Tuning a minibinder against a bacterial DUF4440 domain-containing protein

The binder covers a patch of a bacterial DUF4440 domain-containing protein where helices, strands and loops meet, with nonpolar side chains in the middle and charged ones around the rim. All structures and binding changes here come from a computer model assessing predicted interfaces, and none is measured.

Target sequence: MRRNGCGRVEQYCTAVIMTLLASISLGAFDDSKDAIVKLEHAQAEAIVALDFETLSRLYADDFRFTHGTGVVHGKTDWLESLRTGESIYVSREHKALEVEMHGDLAVSYGQLHIHSYFQGEERWFMARYVRVYVRRDENWQLVSHRTVEQRDLR

Starting binder, 71 residues: MSEREERIIEAIIRVIDLLIKVVDKIFTIIRELEESDGEDEEEKREELRESFVSFIHLMKQLIMALEELAQ

Backbone model:
Amino acid sequence: MRRNGCGRVEQYCTAVIMTLLASISLGAFDDSKDAIVKLEHAQAEAIVALDFETLSRLYADDFRFTHGTGVVHGKTDWLESLRTGESIYVSREHKALEVEMHGDLAVSYGQLHIHSYFQGEERWFMARYVRVYVRRDENWQLVSHRTVEQRDLR
Amino acid sequence: MSEREERIIEAIIRVIDLLIKVVDKIFTIIRELEESDGEDEEEKREELRESFVSFIHLMKQLIMALEELAQ
Repeated sequence: MRRNGCGRVEQYCTAVIMTLLASISLGAFDDSKDAIVKLEHAQAEAIVALDFETLSRLYADDFRFTHGTGVVHGKTDWLESLRTGESIYVSREHKALEVEMHGDLAVSYGQLHIHSYFQGEERWFMARYVRVYVRRDENWQLVSHRTVEQRDLR
Repeated sequence: MSEREERIIEAIIRVIDLLIKVVDKIFTIIRELEESDGEDEEEKREELRESFVSFIHLMKQLIMALEELAQ
């Protein structure tokens, strides 16, 4: 019995696997609203878990976090507040989320209910916000967060 | 001491301070539940549950900070 046919099947399977892996590796750009919704939830989870690797990949280098008070943090200052425990997030729950897609730009409108400690003070609050994502290097990056309304829940 | 170590120690101190406060709160709620005539019992039980969630979260952060410092 000849084994040449078996070797040809292995070549085709290998080629298919390598093509699928290359497609995954090249990362077919996902420009759907679902991609932004996933990033919204990934940020909330990463802030709670102190997953700095995920947060660093999500935030653009020029990222600005504008708080409800009007204070603006850059990427470094925002992440530092998490590292030092100045801000500790126990939970961040989306109560509303709407996404607008505009080509290489996406805008999200969200509402979070947040349980946190800020400078040792426990807070339960609602934050309504607008976020801007831009497509860079076949990835969505968050370039701006602006809290537009903040209200104590307790 | 390095700048990195100072930030980790700062986080450890803050988390420990919060843990002490949360534990005191838990004991207070338990005492109130034991002395209560049944009024507000459901509200106090929810507050107790929330305090345990905070305690567990803060313990996880403390462990993470201690592990990072030990590197």

The binder's first helix lies along target Glu80, Thr84, Gly85 and Tyr117, while its second covers Val48, Leu50, Ile88 and Val90. Each variant is built on the running best, initially this starting design.

Introducing R7W+S54Q into the binder sharply decreases its predicted affinity. Binder Arg7 originally forms a salt bridge with target Glu80 and rests against Thr84, while binder Ser54 hydrogen bonds to target Tyr117. The variant has no reliable pose, so lost charge pairing and added bulk are only suspects.

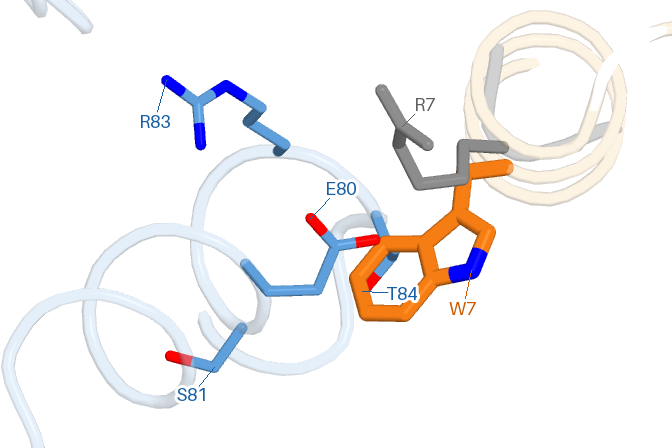
R7W laid onto the earlier design's pose near target Glu80 and Thr84, with the old side chain gray, the new one orange and target residues blue. Throughout, dashed lines are the polar contacts of just the one model drawn; some don't hold up in repeat predictions, and the text doesn't count them.

With A11Q, binding is expected to decrease relative to the running best. Binder Ala11 sits against target Thr84, and glutamine keeps that contact while also reaching Arg83. The extra reach brings no benefit, perhaps because the helix passes too close to the target for a long side chain.

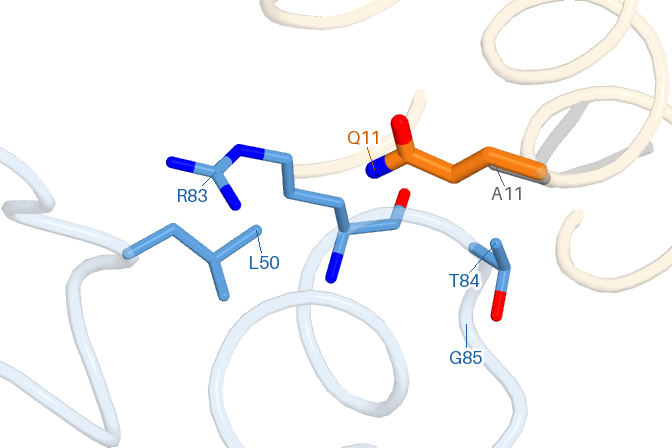
A11Q with target Arg83 and Thr84.

Benchmarked against the running best, R7Y+E50I ranks far lower for predicted binding. Binder Tyr7 still touches target Glu80 and Thr84, but a hydrogen bond replaces the salt bridge. Binder Ile50 stays against target Trp124 but cannot pair with Arg154 as glutamate does, and binder Met64 loses target Leu50. Giving up two salt bridges is a plausible cause, though their shares cannot be separated.

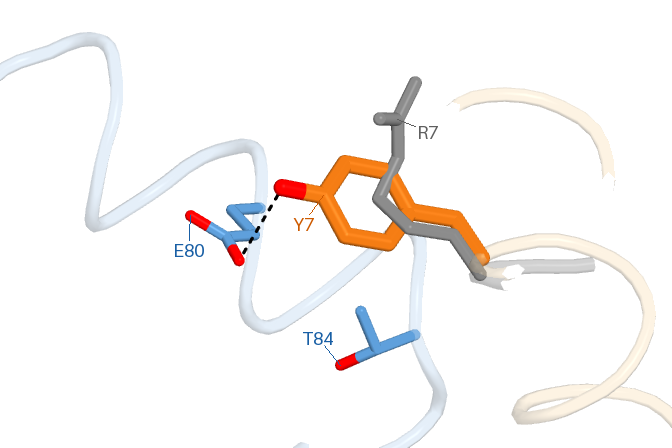
R7Y with target Glu80 and Thr84.

Introducing H57F leaves predicted affinity about unchanged. Binder His57 lies against target Val48, Tyr89 and Val90 and hydrogen bonds to the Tyr89 backbone. Phenylalanine keeps the packing without that bond, while binder Ala11 gains a backbone hydrogen bond with target Thr84. The histidine's polar contact seems replaceable, and the starting design stays.

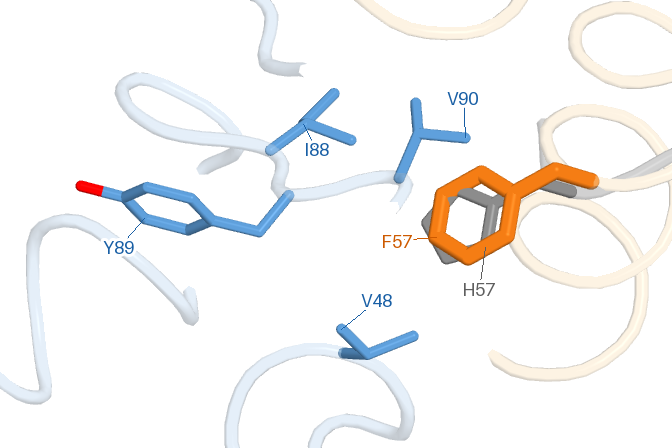
H57F with target Val48, Tyr89 and Val90.

Once H57E is considered, binding is expected to fall steeply, and the model cannot place the binder with confidence. Glutamate would bring a negative charge to where the ring meets target Val48 and Val90. Stripping water from a carboxylate is costly without a positive partner, which may explain the contrast with phenylalanine.

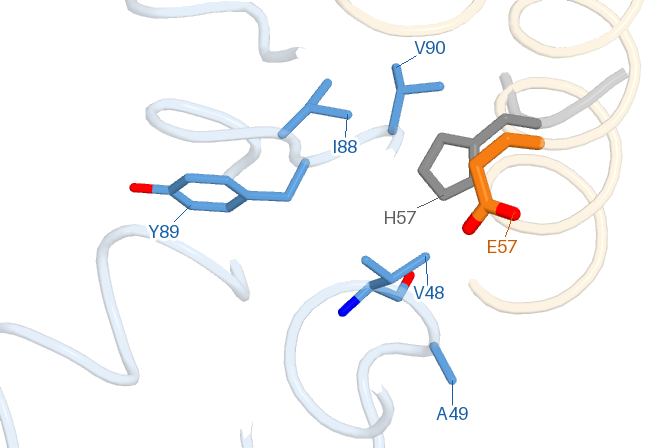
H57E with target Val48, Tyr89 and Val90.

Against the running best, R14H+H57M ranks far lower for predicted binding. Binder Arg14 normally lies along target Gly85 and Glu86, and histidine has less reach, while methionine removes the ring facing target Val90. With no dependable pose, the contacts cannot say which edit matters.

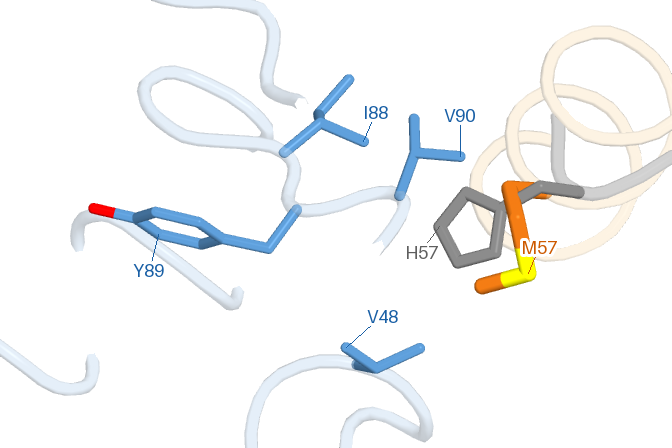
H57M with target Val48, Ile88 and Val90.

Introducing V15F+L18R greatly decreases predicted affinity. In the running best, binder Val15 only grazes target Ile88, and binder Leu18 nestles against target Tyr117 and Gly120. The variant yields no trustworthy pose. A large ring beside a newly charged side chain could disturb this snug region.

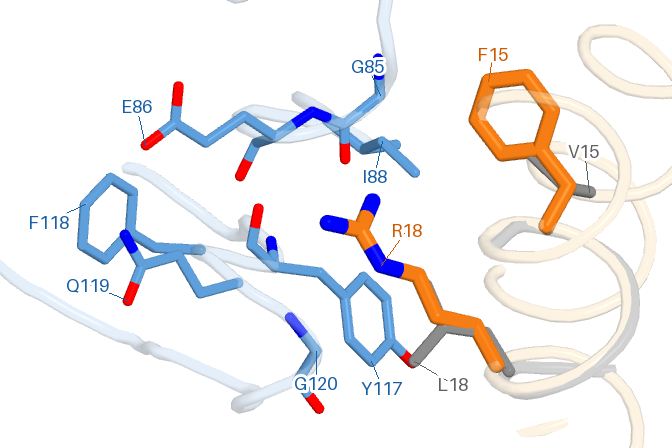
V15F+L18R laid onto the earlier design's pose near target Ile88, Tyr117 and Gly120.

With R7Y+R14Q, binding is expected to drop far below the running best. Binder Tyr7 again trades the salt bridge with target Glu80 for a hydrogen bond. Binder Gln14 merely brushes target Gly85, Gln119 and Gly120, giving up arginine's firmer contact with Gly85 and Glu86. Both edits remove positive charge near target glutamates, a possible shared cost.

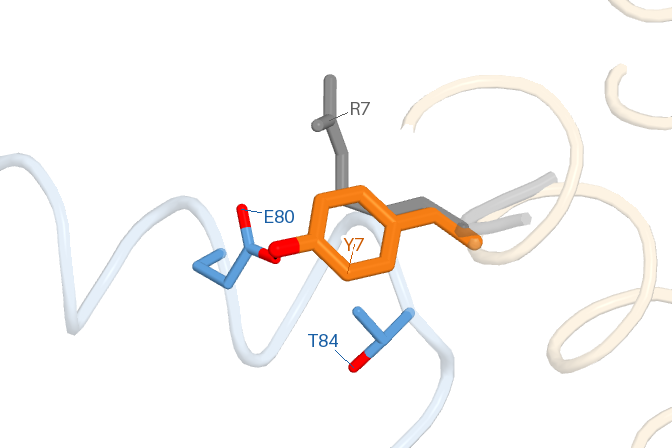
R7Y with target Glu80 and Thr84.

Compared with the running best, L18F ranks far lower for predicted binding, and its pose is uncertain. This edit alters binder Leu18 alone and keeps it hydrophobic. The space beside target Tyr117 and Gly120 therefore seems to select for shape, with a rigid ring fitting less well than leucine.

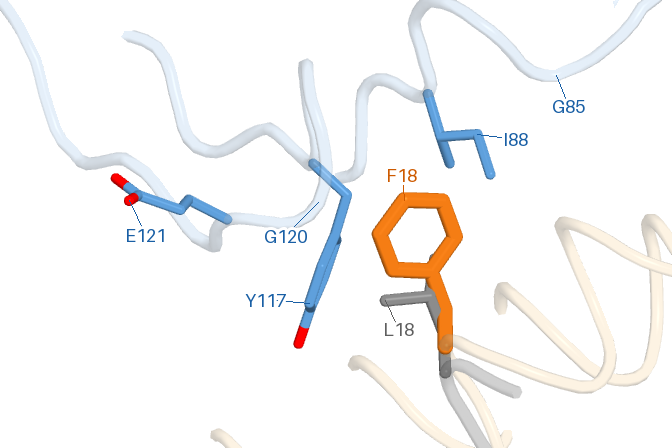
L18F with target Tyr117 and Gly120.

Introducing R14L+V15L decreases predicted affinity. Binder Leu14 keeps target Gly85 but loses Glu86, and binder Leu15 is as marginal against target Ile88 as valine is. Binder Leu58 picks up target Tyr117, apparently without making up the difference.

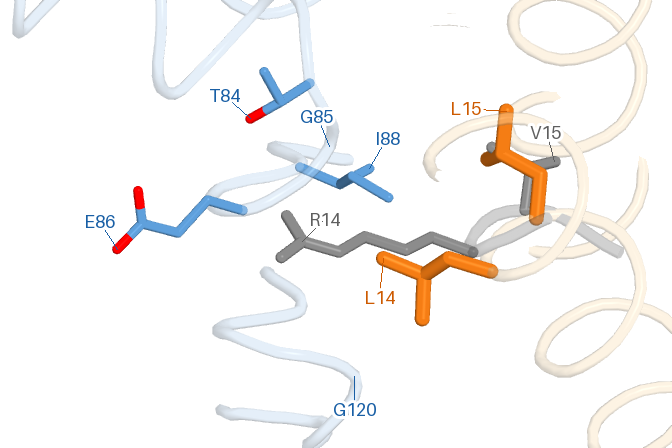
R14L+V15L with target Gly85, Glu86 and Ile88.

Once S54A is considered, binding is expected to increase. Binder Ser54 gives up its hydrogen bond to target Tyr117, and alanine makes only light contact with Val90, His115 and Tyr117. The contacts alone do not explain the gain, although alanine favors a helix and is easier to bury than a hydroxyl. This variant becomes the running best.

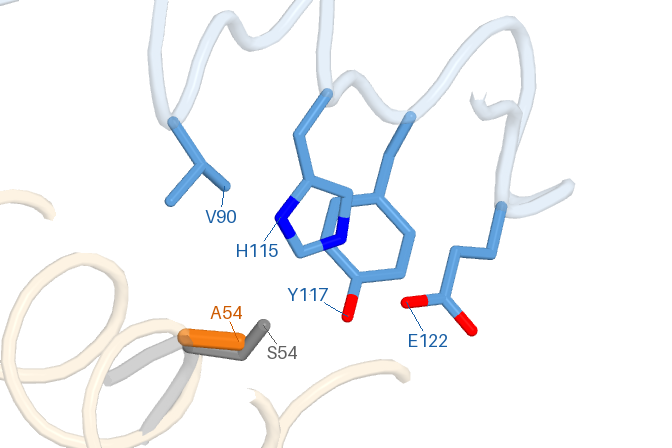
S54A with target Val90, His115 and Tyr117.

Benchmarked against that design, I8T+A65L ranks higher for predicted binding. Neither binder Ile8 nor Ala65 has a lasting target contact, whereas Thr8 hydrogen bonds to target Arg83 and Leu65 skims the same residue. Binder Gln61 gains a hydrogen bond to the target Leu82 backbone. Binder Arg4 moves against Arg83 despite their like charges, and binder Arg7 loses its packing on target Glu80 and Thr84. Fuller engagement of this target helix may be the benefit, and both edits carry forward.

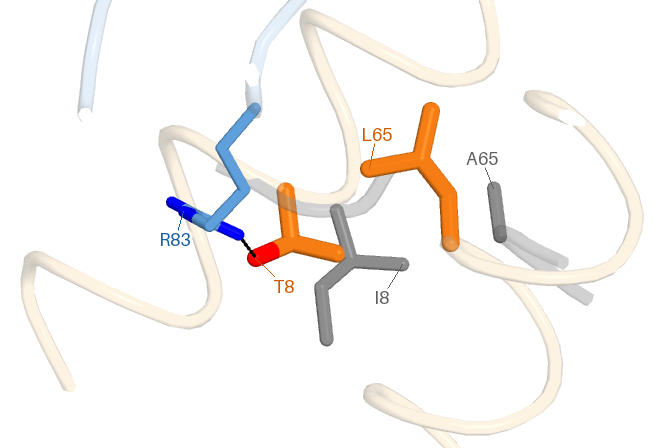
I8T+A65L with target Arg83.

Introducing T8E+A54I sharply decreases predicted affinity and leaves no convincing pose. In the running best, binder Thr8 bonds to target Arg83 and binder Ala54 rests on target Tyr117. Glutamate could in principle pair with the arginine, while branched isoleucine may crowd the tyrosine, but either edit could be responsible.

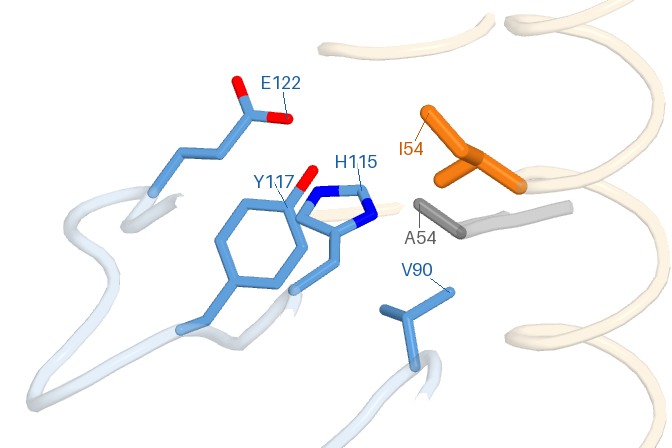
A54I with target Val90, His115 and Tyr117.

With Q61N, binding is expected to decrease greatly. Binder Gln61 lies against target Leu50 and Ile88 and hydrogen bonds to the backbone of Leu82 and Arg83. Asparagine, one methylene shorter, retains only Ile88. Binder Val53 gains target Val90, but binder Arg4 and Thr8 lose their hold on Arg83. The amide apparently needs glutamine's length to reach the backbone and steady the neighboring contacts.

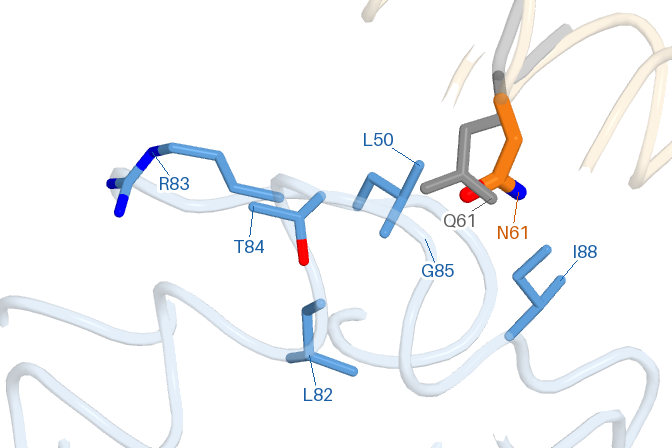
Q61N with target Leu50, Leu82, Arg83 and Ile88.

Set against the running best, A11G+H57V ranks higher for predicted binding. Binder Gly11 has only faint contact with target Thr84. Binder Val57 keeps target Val90 but gives up histidine's Val48 contact and its hydrogen bond, by now to the Val90 backbone. Elsewhere, binder Arg14 and Lys60 gain hydrogen bonds to the backbone of target Gly85 and Ala49, respectively, and binder Val53 meets Val90, while binder Met64 leaves Arg83. Smaller side chains may let the helices settle closer, though neither edit is tested alone. Both carry forward.

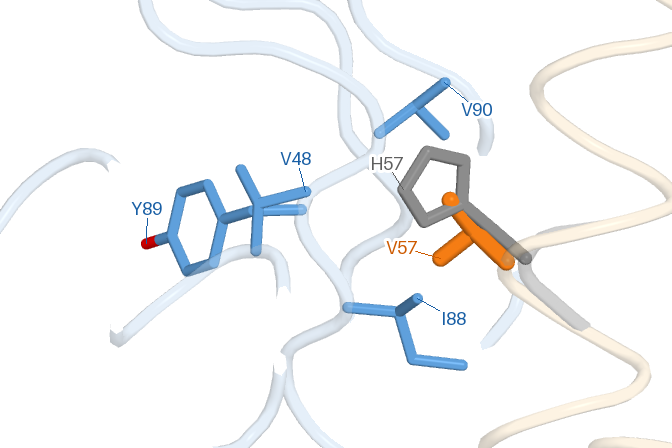
H57V with target Val48 and Val90.

Introducing G11L+R14Q decreases predicted affinity. Binder Leu11 restores packing on target Thr84, but binder Gln14 makes no lasting contact, losing arginine's hydrogen bonds to the Thr84 and Gly85 backbone and its packing on Gly85 and Gln119. Binder Arg4 also loses target Glu80 and Arg83, while binder Met64 regains Arg83. Added bulk and lost hydrogen bonds could both contribute.

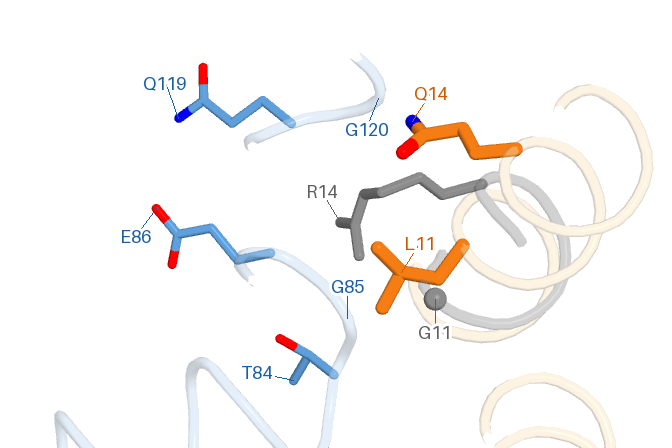
G11L+R14Q with target Thr84, Gly85 and Gln119.

The best design overall combines I8T+A11G+S54A+H57V+A65L. It is predicted to bind far better than the start, with a confidently modelled interface.

Final binder: MSEREERTIEGIIRVIDLLIKVVDKIFTIIRELEESDGEDEEEKREELRESFVAFIVLMKQLIMLLEELAQ

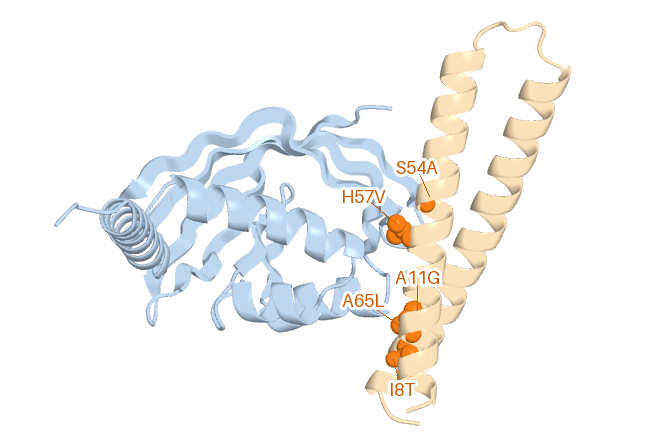
The whole final complex, with the target pale blue, the binder pale orange and side chains that differ from the start as orange spheres.

For this target, the predictions favor a compact nonpolar center. Binder Val53, Ala54 and Val57 gather on target Val90, Leu58 covers Ile88, Met64 meets Leu50 and Phe52, and Leu65 rests on Thr84. Binder Leu18 suits target Tyr117 and Gly120, and small residues appear preferable at binder positions 11 and 54.

They also favor polar side chains long enough to reach the target's backbone, most clearly binder Gln61 at Leu82 and Arg83, and probably binder Arg14 at Thr84 and Gly85. Binder Thr8 adds a hydrogen bond to target Arg83. Around the rim, binder Arg4 and Arg7 pair with target Glu80, Lys25 with Glu122, Glu50 with Arg154, and Glu68 with Arg83.

Single edits argue against glutamine at binder position 11, phenylalanine at 18, glutamate at 57 and asparagine at 61. Replacing binder Arg7 or Arg14 and enlarging position 54 also look unfavorable in the predictions, although that evidence comes only from paired edits.